# Designing a minibinder against IscX

The target was IscX, a small bacterial protein associated with iron-sulfur cluster assembly. Its binding site combined a hydrophobic patch, formed by a helix and a nearby loop, with a long acidic stretch.

Target sequence: MTRPIPHPASRFSWDNETAIVRALEAAYPRVSRFNLTPEKLEEMIRSLPGFMNGSGPPDDDIFNRLIIQWIDLDEDDDDGRWDAGA

Starting 92-residue minibinder: DHEDEDEAIEEILRMLLEILLNARGTDVSSYIREIIERFKKFHGGAKGKRSRRLLRIIMWILRIFNNNYISDDTREAVLRFLERKLDRRKRQ

In silico complex, binder last:
């Protein structure tokens, strides 16, 4: 049986949207994705383990793109989260 | 009940997909109003939990496309999402 092991050196930035979405789902499995402002989402992303805070987002539209990709992780006709609470 | 909601949501998804494919970066705000009116006629709102979730996603998509500009990458992400939703419903 495998125990969780901290990931000390996984690094990614604004140019790796898949890594951001995966990290968001891992870090915030119970957050409502429909109520996030771009400012709040940026704050959440900059707080992700391994996120490299060296630059700003490449465009303002990235947050819309990240939200839809994050929602797309769910099953179509299901809440998609076993403990999402909504 | 669920069959009627699924059909109505599929029509809304298909309308949205066709508008986004045909709008080509033009102003889609006039089409947003048409979709909203059809949504309101759908039983005064969806009753099923999964239908309400999909309609919230649709409303969120409509809101972001009511902006002056949406990047090509964002447009593609939305189109892929809509195509996946329609493909799964057609398969069922």
């Amino acid at each position: 049986m495998t125990r969780p092991i901290p990931h000390p050196a996984s690094r990614f930035s604004w140019d790796n949207e898949t890594a951001i979405v995966r990290a968001l789902e891992a870090a915030y499995p119970r957050v409502s994705r429909f109520n996030l402002t771009p400012e709040k989402l940026e704050e959440m992303i900059r707080s992700l383990p391994g996120f490299m805070n060296g630059s700003g987002p490449p465009d303002d539209d990235i947050f819309n793109r990240l939200i839809i990709q994050w929602i797309d992780l769910d099953e179509d006709d299901d809440d998609g989260r076993w403990d999402a609470g909504a | 009940d669920h069959e009627d909601e699924d059909e109505a949501i599929e029509e809304i998804l298909r309308m949205l997909l066709e508008i986004l494919l045909n709008a080509r970066g033009t102003d889609v705000s006039s089409y947003i109003r048409e979709i909203i009116e059809r949504f309101k006629k759908f039983h005064g709102g969806a009753k099923g939990k999964r239908s309400r979730r999909l309609l919230r996603i649709i409303m969120w998509i409509l809101r972001i496309f009511n902006n002056n500009y949406i990047s090509d990458d964002t447009r593609e992400a939305v189109l892929r999402f809509l195509e996946r939703k329609l493909d799964r419903r057609k398969r069922q």

The binder's third and fourth helices lay against target Phe34, Ile67, Ile68 and Ile71. Target Asp61, Asn64 and Arg65 formed a polar edge on one side, with the acidic stretch on the other. All structures and outcomes here were computed predictions, untested by experiment. Every edit was made to the binder, and a variant was carried forward only if it beat the best design so far.

## Variant 1

Arg56 to Val, Ile57 to Glu and Arg88 to Met came together. Arg56 had touched target Phe34, Ile57 had covered target Phe34 and Ile71, and Arg88 had paired with target Glu75 while resting against Asp76.

Carrying these edits, the binder was predicted to be weaker than the starting design. It had no reliable bound pose. Putting a carboxylate against hydrophobic side chains was a plausible cause, but the edits' effects could not be separated.

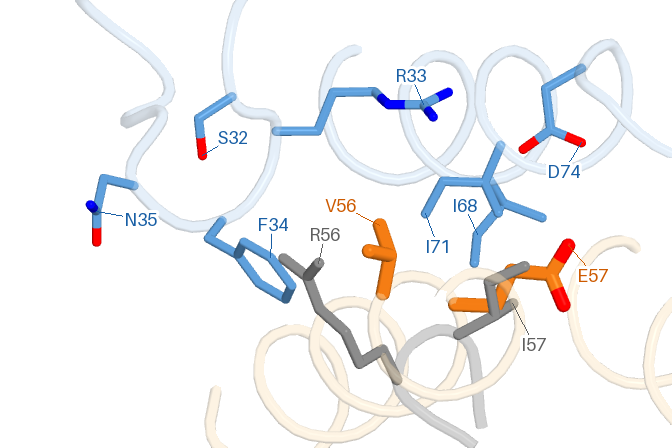
Ile57 to Glu and Arg56 to Val near target Phe34 and Ile71, with old side chains gray, new ones orange and target residues blue. Throughout, dashed lines are the polar contacts of just the one model drawn; the text goes by what most predictions agree on, which may be fewer bonds.

## Variant 2

Thr74 to Lys changed a fourth-helix residue that had nestled against target Asp61 and Arg65, hydrogen bonding to both.

The thing to know about this edit is that it weakened the predicted interaction. The binder's placement became uncertain. A long lysine probably could not reproduce threonine's close-range hydrogen bonds.

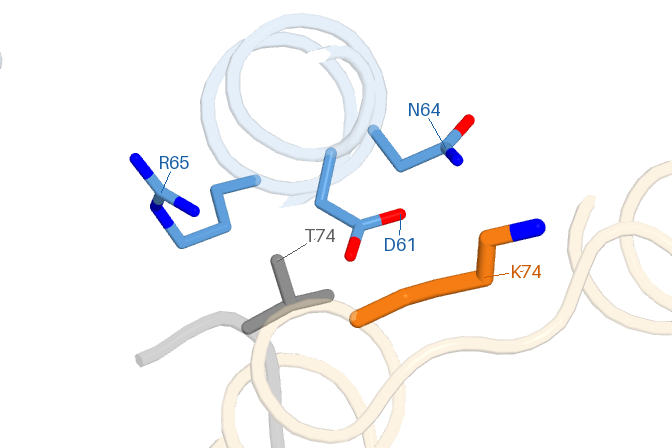
Thr74 to Lys beside target Asp61, Asn64 and Arg65.

## Variant 3

Arg53 to Tyr replaced a third-helix residue that had hydrogen bonded to the backbone of target Asp79.

Predicted affinity improved over the starting design, and the edit was kept. Tyr53 hydrogen bonded to target Asp74 and lay against Asp74 and Asp77. Its ring and hydroxyl may have given the acidic loop a firmer resting place, outweighing losses elsewhere, such as binder Thr74's hydrogen bond to target Arg65.

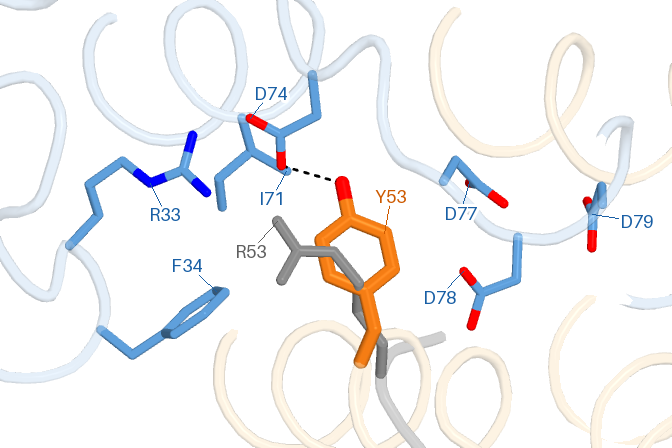
Arg53 to Tyr near target Asp74, Asp77 and Asp79.

## Variant 4

Thr74 to Asp altered the residue that hydrogen bonded to target Asp61 and now fitted against target Asn64 as well as Arg65.

The effect on modelled binding was severely detrimental. No dependable pose emerged. Aspartate lacked the donor hydroxyl and probably repelled target Asp61. With lysine also unfavorable, the position appeared to prefer a small, uncharged hydrogen bond donor.

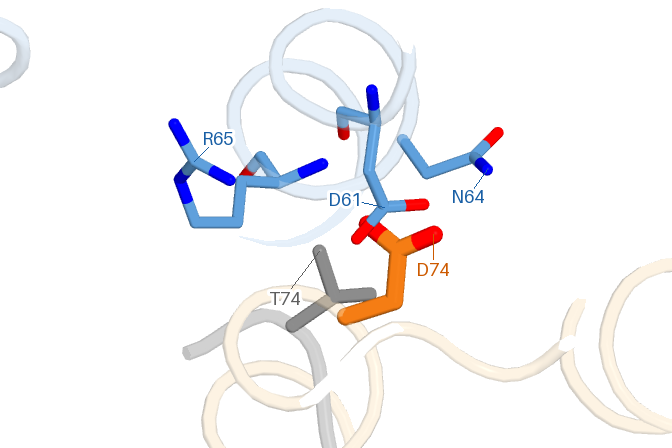
Thr74 to Asp, overlaid on the earlier pose, with target Asp61, Asn64 and Arg65.

## Variant 5

Arg56 to Gly removed a third-helix side chain that had leaned on target Phe34.

With glycine, the binder was predicted to be no different from the best design so far, so Arg56 stayed. Gly56 only grazed target Phe34, suggesting that arginine's packing there contributed little.

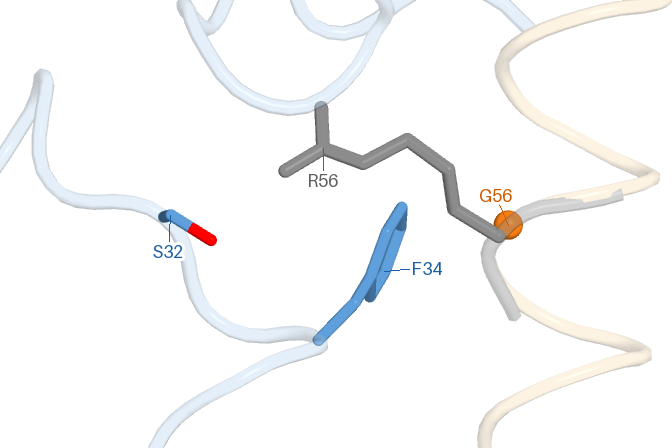
Arg56 to Gly near target Ser32 and Phe34.

## Variant 6

Arg88 to Lys changed a residue late in the fourth helix, which by then formed a salt bridge with target Asp77.

This edit strengthened the predicted interaction and was carried forward. Lys88 exchanged the salt bridge for a hydrogen bond to the backbone of target Glu75. Since the charge was unchanged, lysine's shorter reach may have suited the loop better.

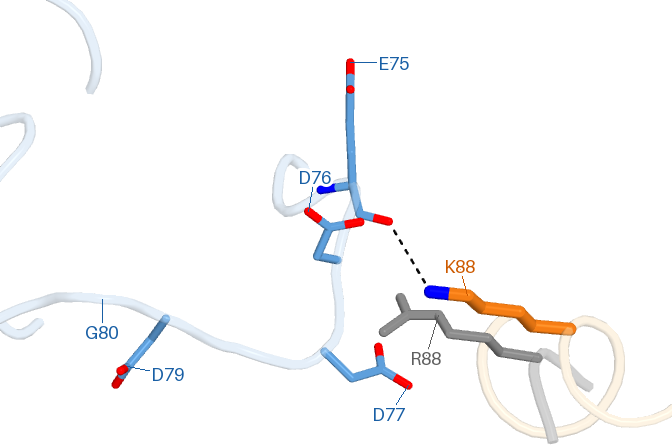
Arg88 to Lys near target Glu75, Asp76 and Asp77.

## Variant 7

Phe81 to His swapped a fourth-helix ring that had packed against target Ile68, Ile71 and Asp72.

Computed affinity fell far below that of the best design so far. The binder could not be placed reliably. Histidine's polar nitrogens were probably costly to bury against isoleucine side chains, which offered no hydrogen bonds to replace those with water.

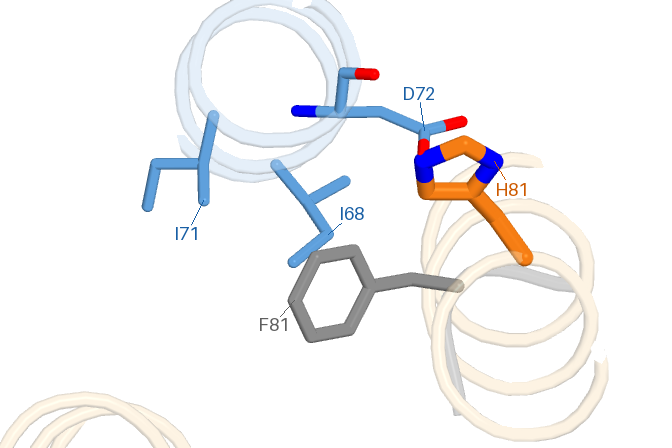
Phe81 to His, overlaid on the earlier pose, with target Ile68, Ile71 and Asp72.

## Variant 8

Asp73 to Ser removed a charge early in the fourth helix, where aspartate had rested against target Arg65.

The effect on predicted binding was neutral, and the edit was not kept. Ser73 still touched target Arg65, so that contact apparently did not require a negative charge.

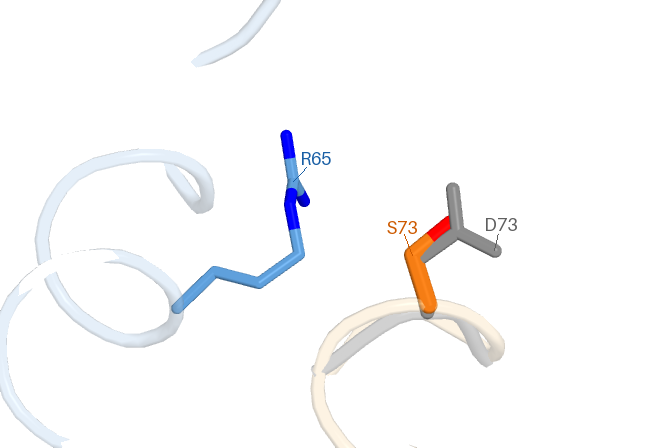
Asp73 to Ser beside target Arg65.

## Variant 9

Asp73 to Lys reversed the charge of the same residue lying against target Arg65.

Carrying lysine, the binder was predicted to be stronger and became the best design so far. Lys73 still packed against target Arg65, bringing like charges close, so the local contacts did not explain the gain. Attraction to the acidic target as a whole was one possibility.

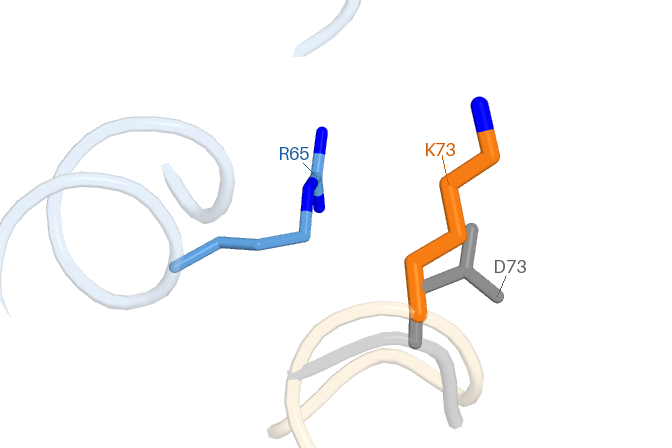
Asp73 to Lys beside target Arg65.

## Variant 10

Arg84 to Lys shortened a fourth-helix residue that had held target Asp72 through packing, a salt bridge and a hydrogen bond to its backbone.

This edit left the modelled interaction about the same, and Arg84 remained. Lys84 preserved only the salt bridge, which suggested that charge pairing was the useful part.

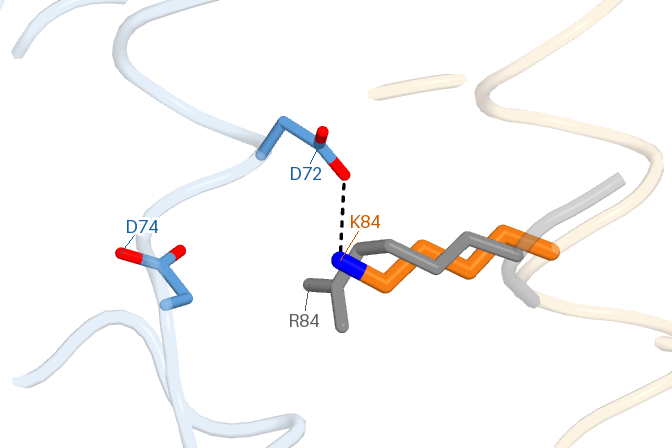
Arg84 to Lys near target Asp72 and Asp74.

## Variant 11

Phe81 to Leu put an aliphatic side chain where the ring had covered target Ile68, Ile71 and Asp72.

Expected affinity was retained without a gain, so Phe81 stayed. Leu81 reached the same residues, while binder Ala77 met target Ile68 and binder Thr74 lost contact with target Asn64. Set beside histidine, this suggested that hydrophobicity mattered more than aromaticity.

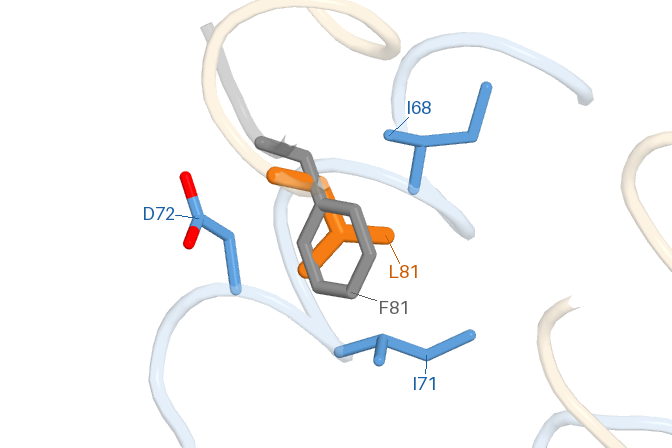
Phe81 to Leu against target Ile68, Ile71 and Asp72.

## Variant 12

Ile64 to Arg changed a third-helix residue that had packed against the target's Asn64.

The effect on computed binding was detrimental. Arg64 kept that contact and added a hydrogen bond to the asparagine. Binder Ile61 regained packing with target Ile68, but binder Thr74 lost its contact with target Asn64. The contacts gave no clear explanation, though confining a long, charged side chain may have cost more than the bond returned.

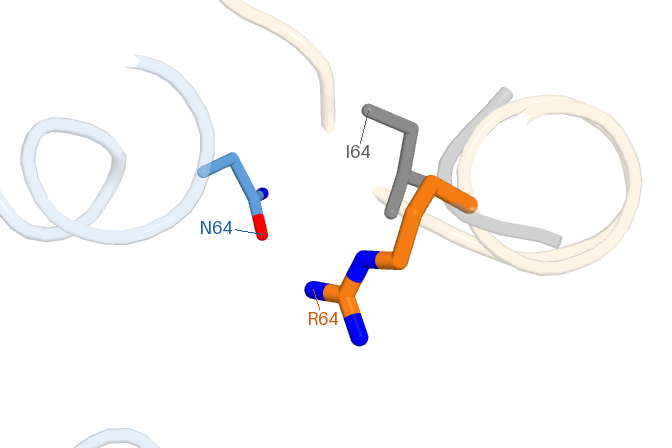
Binder Ile64 to Arg beside target Asn64.

## Variant 13

Leu17 to Ile, Lys49 to Pro and Arg56 to Glu were combined. Leu17, in the first helix, had no consistent target contact. In the third, Lys49 had touched target Asp78, while Arg56 leaned on target Phe34 and now paired with Asp83.

With these edits, the binder was predicted to be weaker than the best design so far. Ile17 stayed out of the interface, Pro49 merely brushed target Asp77 and Asp78, and Glu56 touched target Phe34 and Trp82 without the salt bridge. Lost positive charge or a proline in the helix could have contributed.

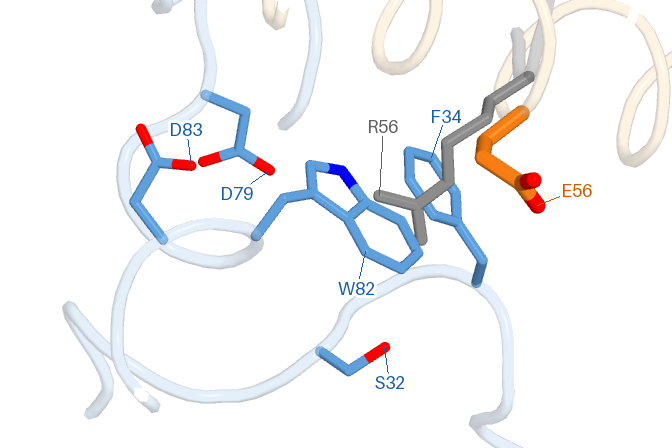
Arg56 to Glu near target Phe34, Trp82 and Asp83.

## Variant 14

Ser71 to Gly edited the loop between the third and fourth helices. Serine had sat against target Asp61, hydrogen bonding to it and to Arg65.

The edit weakened the predicted interaction. Gly71 kept only its backbone hydrogen bond to target Asp61, and binder Thr74 no longer packed against target Arg65. The serine hydroxyl probably helped organize this polar edge, and glycine may also have loosened the loop.

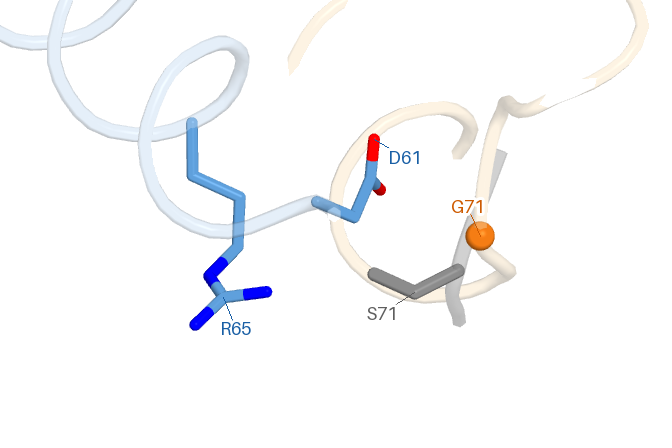
Ser71 to Gly near target Asp61 and Arg65.

## Variant 15

Arg56 to Glu was tried alone, replacing the residue that touched target Phe34 and paired with Asp83.

Predicted affinity diminished versus the best design so far. Glu56 still touched target Phe34, but the salt bridge disappeared, as did the one between binder Arg50 and target Asp77. Because glycine had been tolerated earlier, repulsion from the acidic stretch seemed a likelier cause than simply losing arginine.

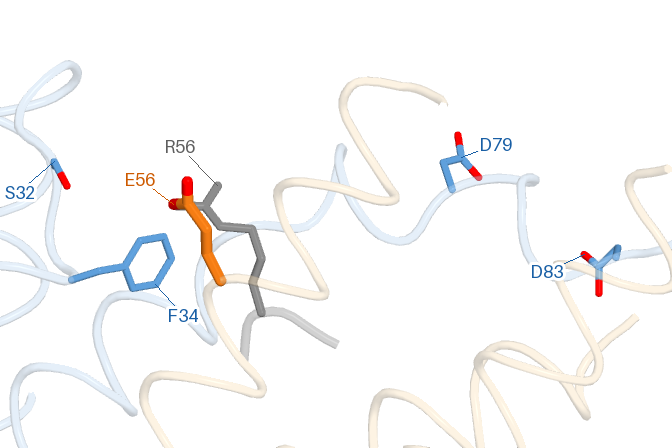
Arg56 to Glu near target Phe34, Asp79 and Asp83.

## Variant 16

Ile61 to Arg changed a third-helix residue that had only skimmed target Ile68.

The effect on predicted binding was strongly detrimental. No trustworthy pose was found. Despite its light contact, isoleucine may have occupied a space too tight and nonpolar for arginine, or supported the binder's own helix packing.

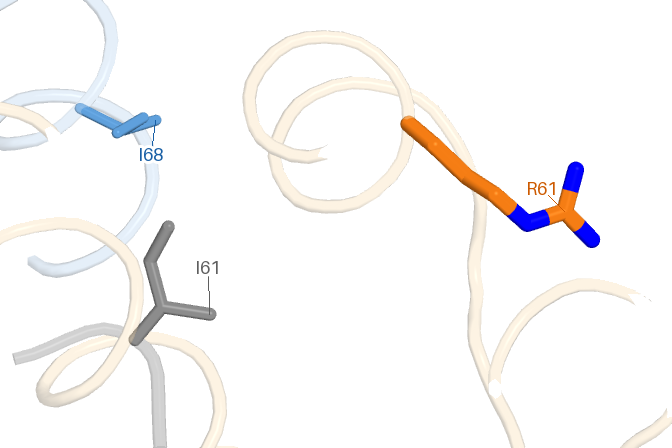
Ile61 to Arg, overlaid on the earlier pose, with target Ile68.

## Variant 17

Ile64 to Arg, Val78 to Ala and Phe81 to Leu came together. Ile64 had touched target Asn64, the fourth helix's Val78 had touched target Ile68, and Phe81 had covered target Ile68, Ile71 and Asp72.

Carrying all three, the binder was predicted to be stronger and became the best design so far. Arg64 now hydrogen bonded to the backbone of target Leu36, Ala78 hardly reached target Ile68, and Leu81 preserved the ring's contacts. Binder Phe65 gained contact with target Ile68, and binder Lys88 paired with target Asp77. Binder Arg56 met target Trp82 but lost its bridge to Asp83.

Alone, Arg64 had been unfavorable and Leu81 neutral, and Ala78 had not been tried separately. The smaller side chains may have let the helices settle so that arginine found a better partner, but no single edit could take the credit.

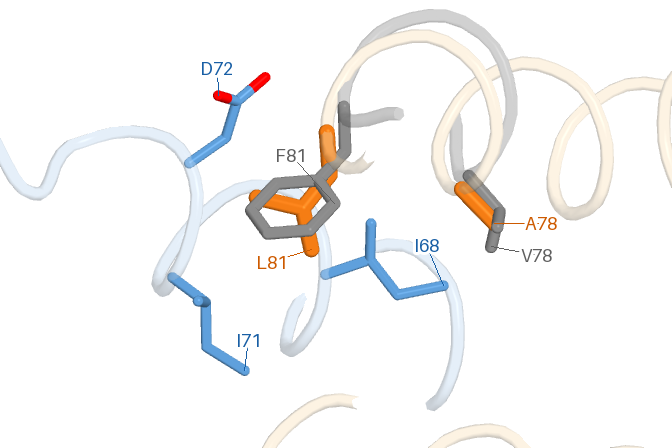
Phe81 to Leu and Val78 to Ala near target Ile68, Ile71 and Asp72.

## Variant 18

Arg50 to Lys, Leu81 to Phe and Lys85 to Tyr were combined. Arg50 and Lys85, on the third and fourth helices, had formed salt bridges with target Asp77, while Leu81 covered target Ile68, Ile71 and Asp72.

These edits greatly weakened the modelled interaction. The pose shifted, neither Lys50 nor Tyr85 held a lasting contact, and Phe81 missed target Ile68. Binder Tyr53 also lost packing along the acidic loop. Losing the salt bridges may have released that loop, though the individual effects were unresolved.

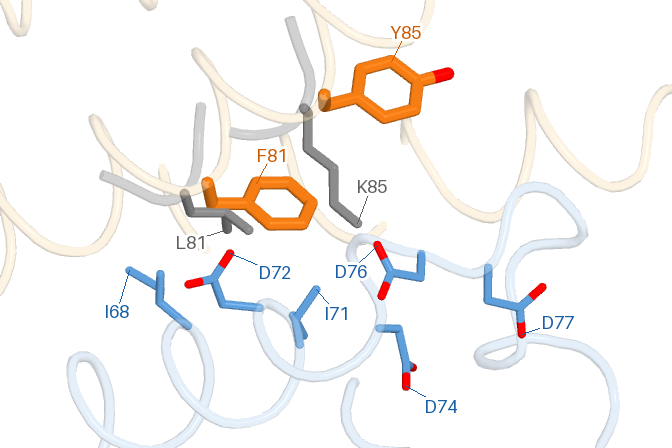
Leu81 to Phe and Lys85 to Tyr near target Ile68, Ile71 and Asp77.

## The resulting design

Variant 17 was the best overall, with a confidently modelled interface and predicted binding far better than at the start. It carried Arg53 to Tyr, Ile64 to Arg, Asp73 to Lys, Val78 to Ala, Phe81 to Leu and Arg88 to Lys.

Final sequence: DHEDEDEAIEEILRMLLEILLNARGTDVSSYIREIIERFKKFHGGAKGKRSRYLLRIIMWILRRFNNNYISDKTREAALRLLERKLDKRKRQ

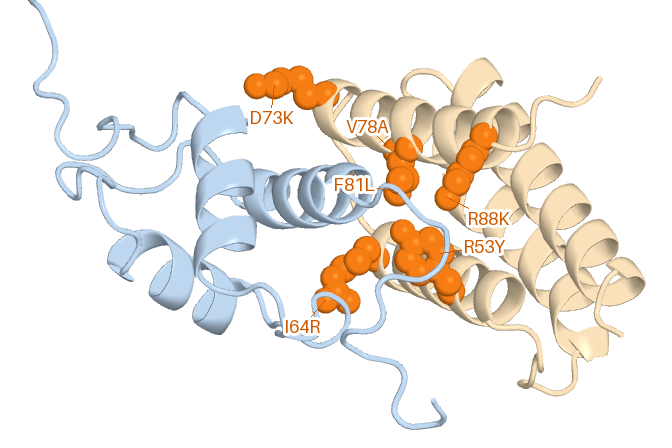
The final complex, with the target pale blue, the binder pale orange and side chains differing from the start as orange spheres.

## What IscX wanted from a binder

The predictions favored a hydrophobic center, with binder Ile57, Trp60, Phe65 and Leu81 covering target Phe34, Ile67, Ile68 and Ile71, although Trp60 and Phe65 were never varied. At the polar edge, they favored the small hydroxyl side chains of binder Ser71 and Thr74 beside target Asp61. Lysine was preferred at binder position 73, where it paired with target Glu17 in the final model.

Along the acidic stretch, the favored binder offered Tyr53 surrounded by positive residues at 49, 50, 84, 85 and 88, with lysine preferred at 88. Binder Arg64 was favored only alongside Ala78 and Leu81.

The predictions argued against giving the binder arginine at 61, histidine at 81, either charge at 74, glycine at 71 or glutamate at 56. Glutamate at 57 and losing the salt bridges from 50 and 85 also looked risky, though that evidence came only from combined edits.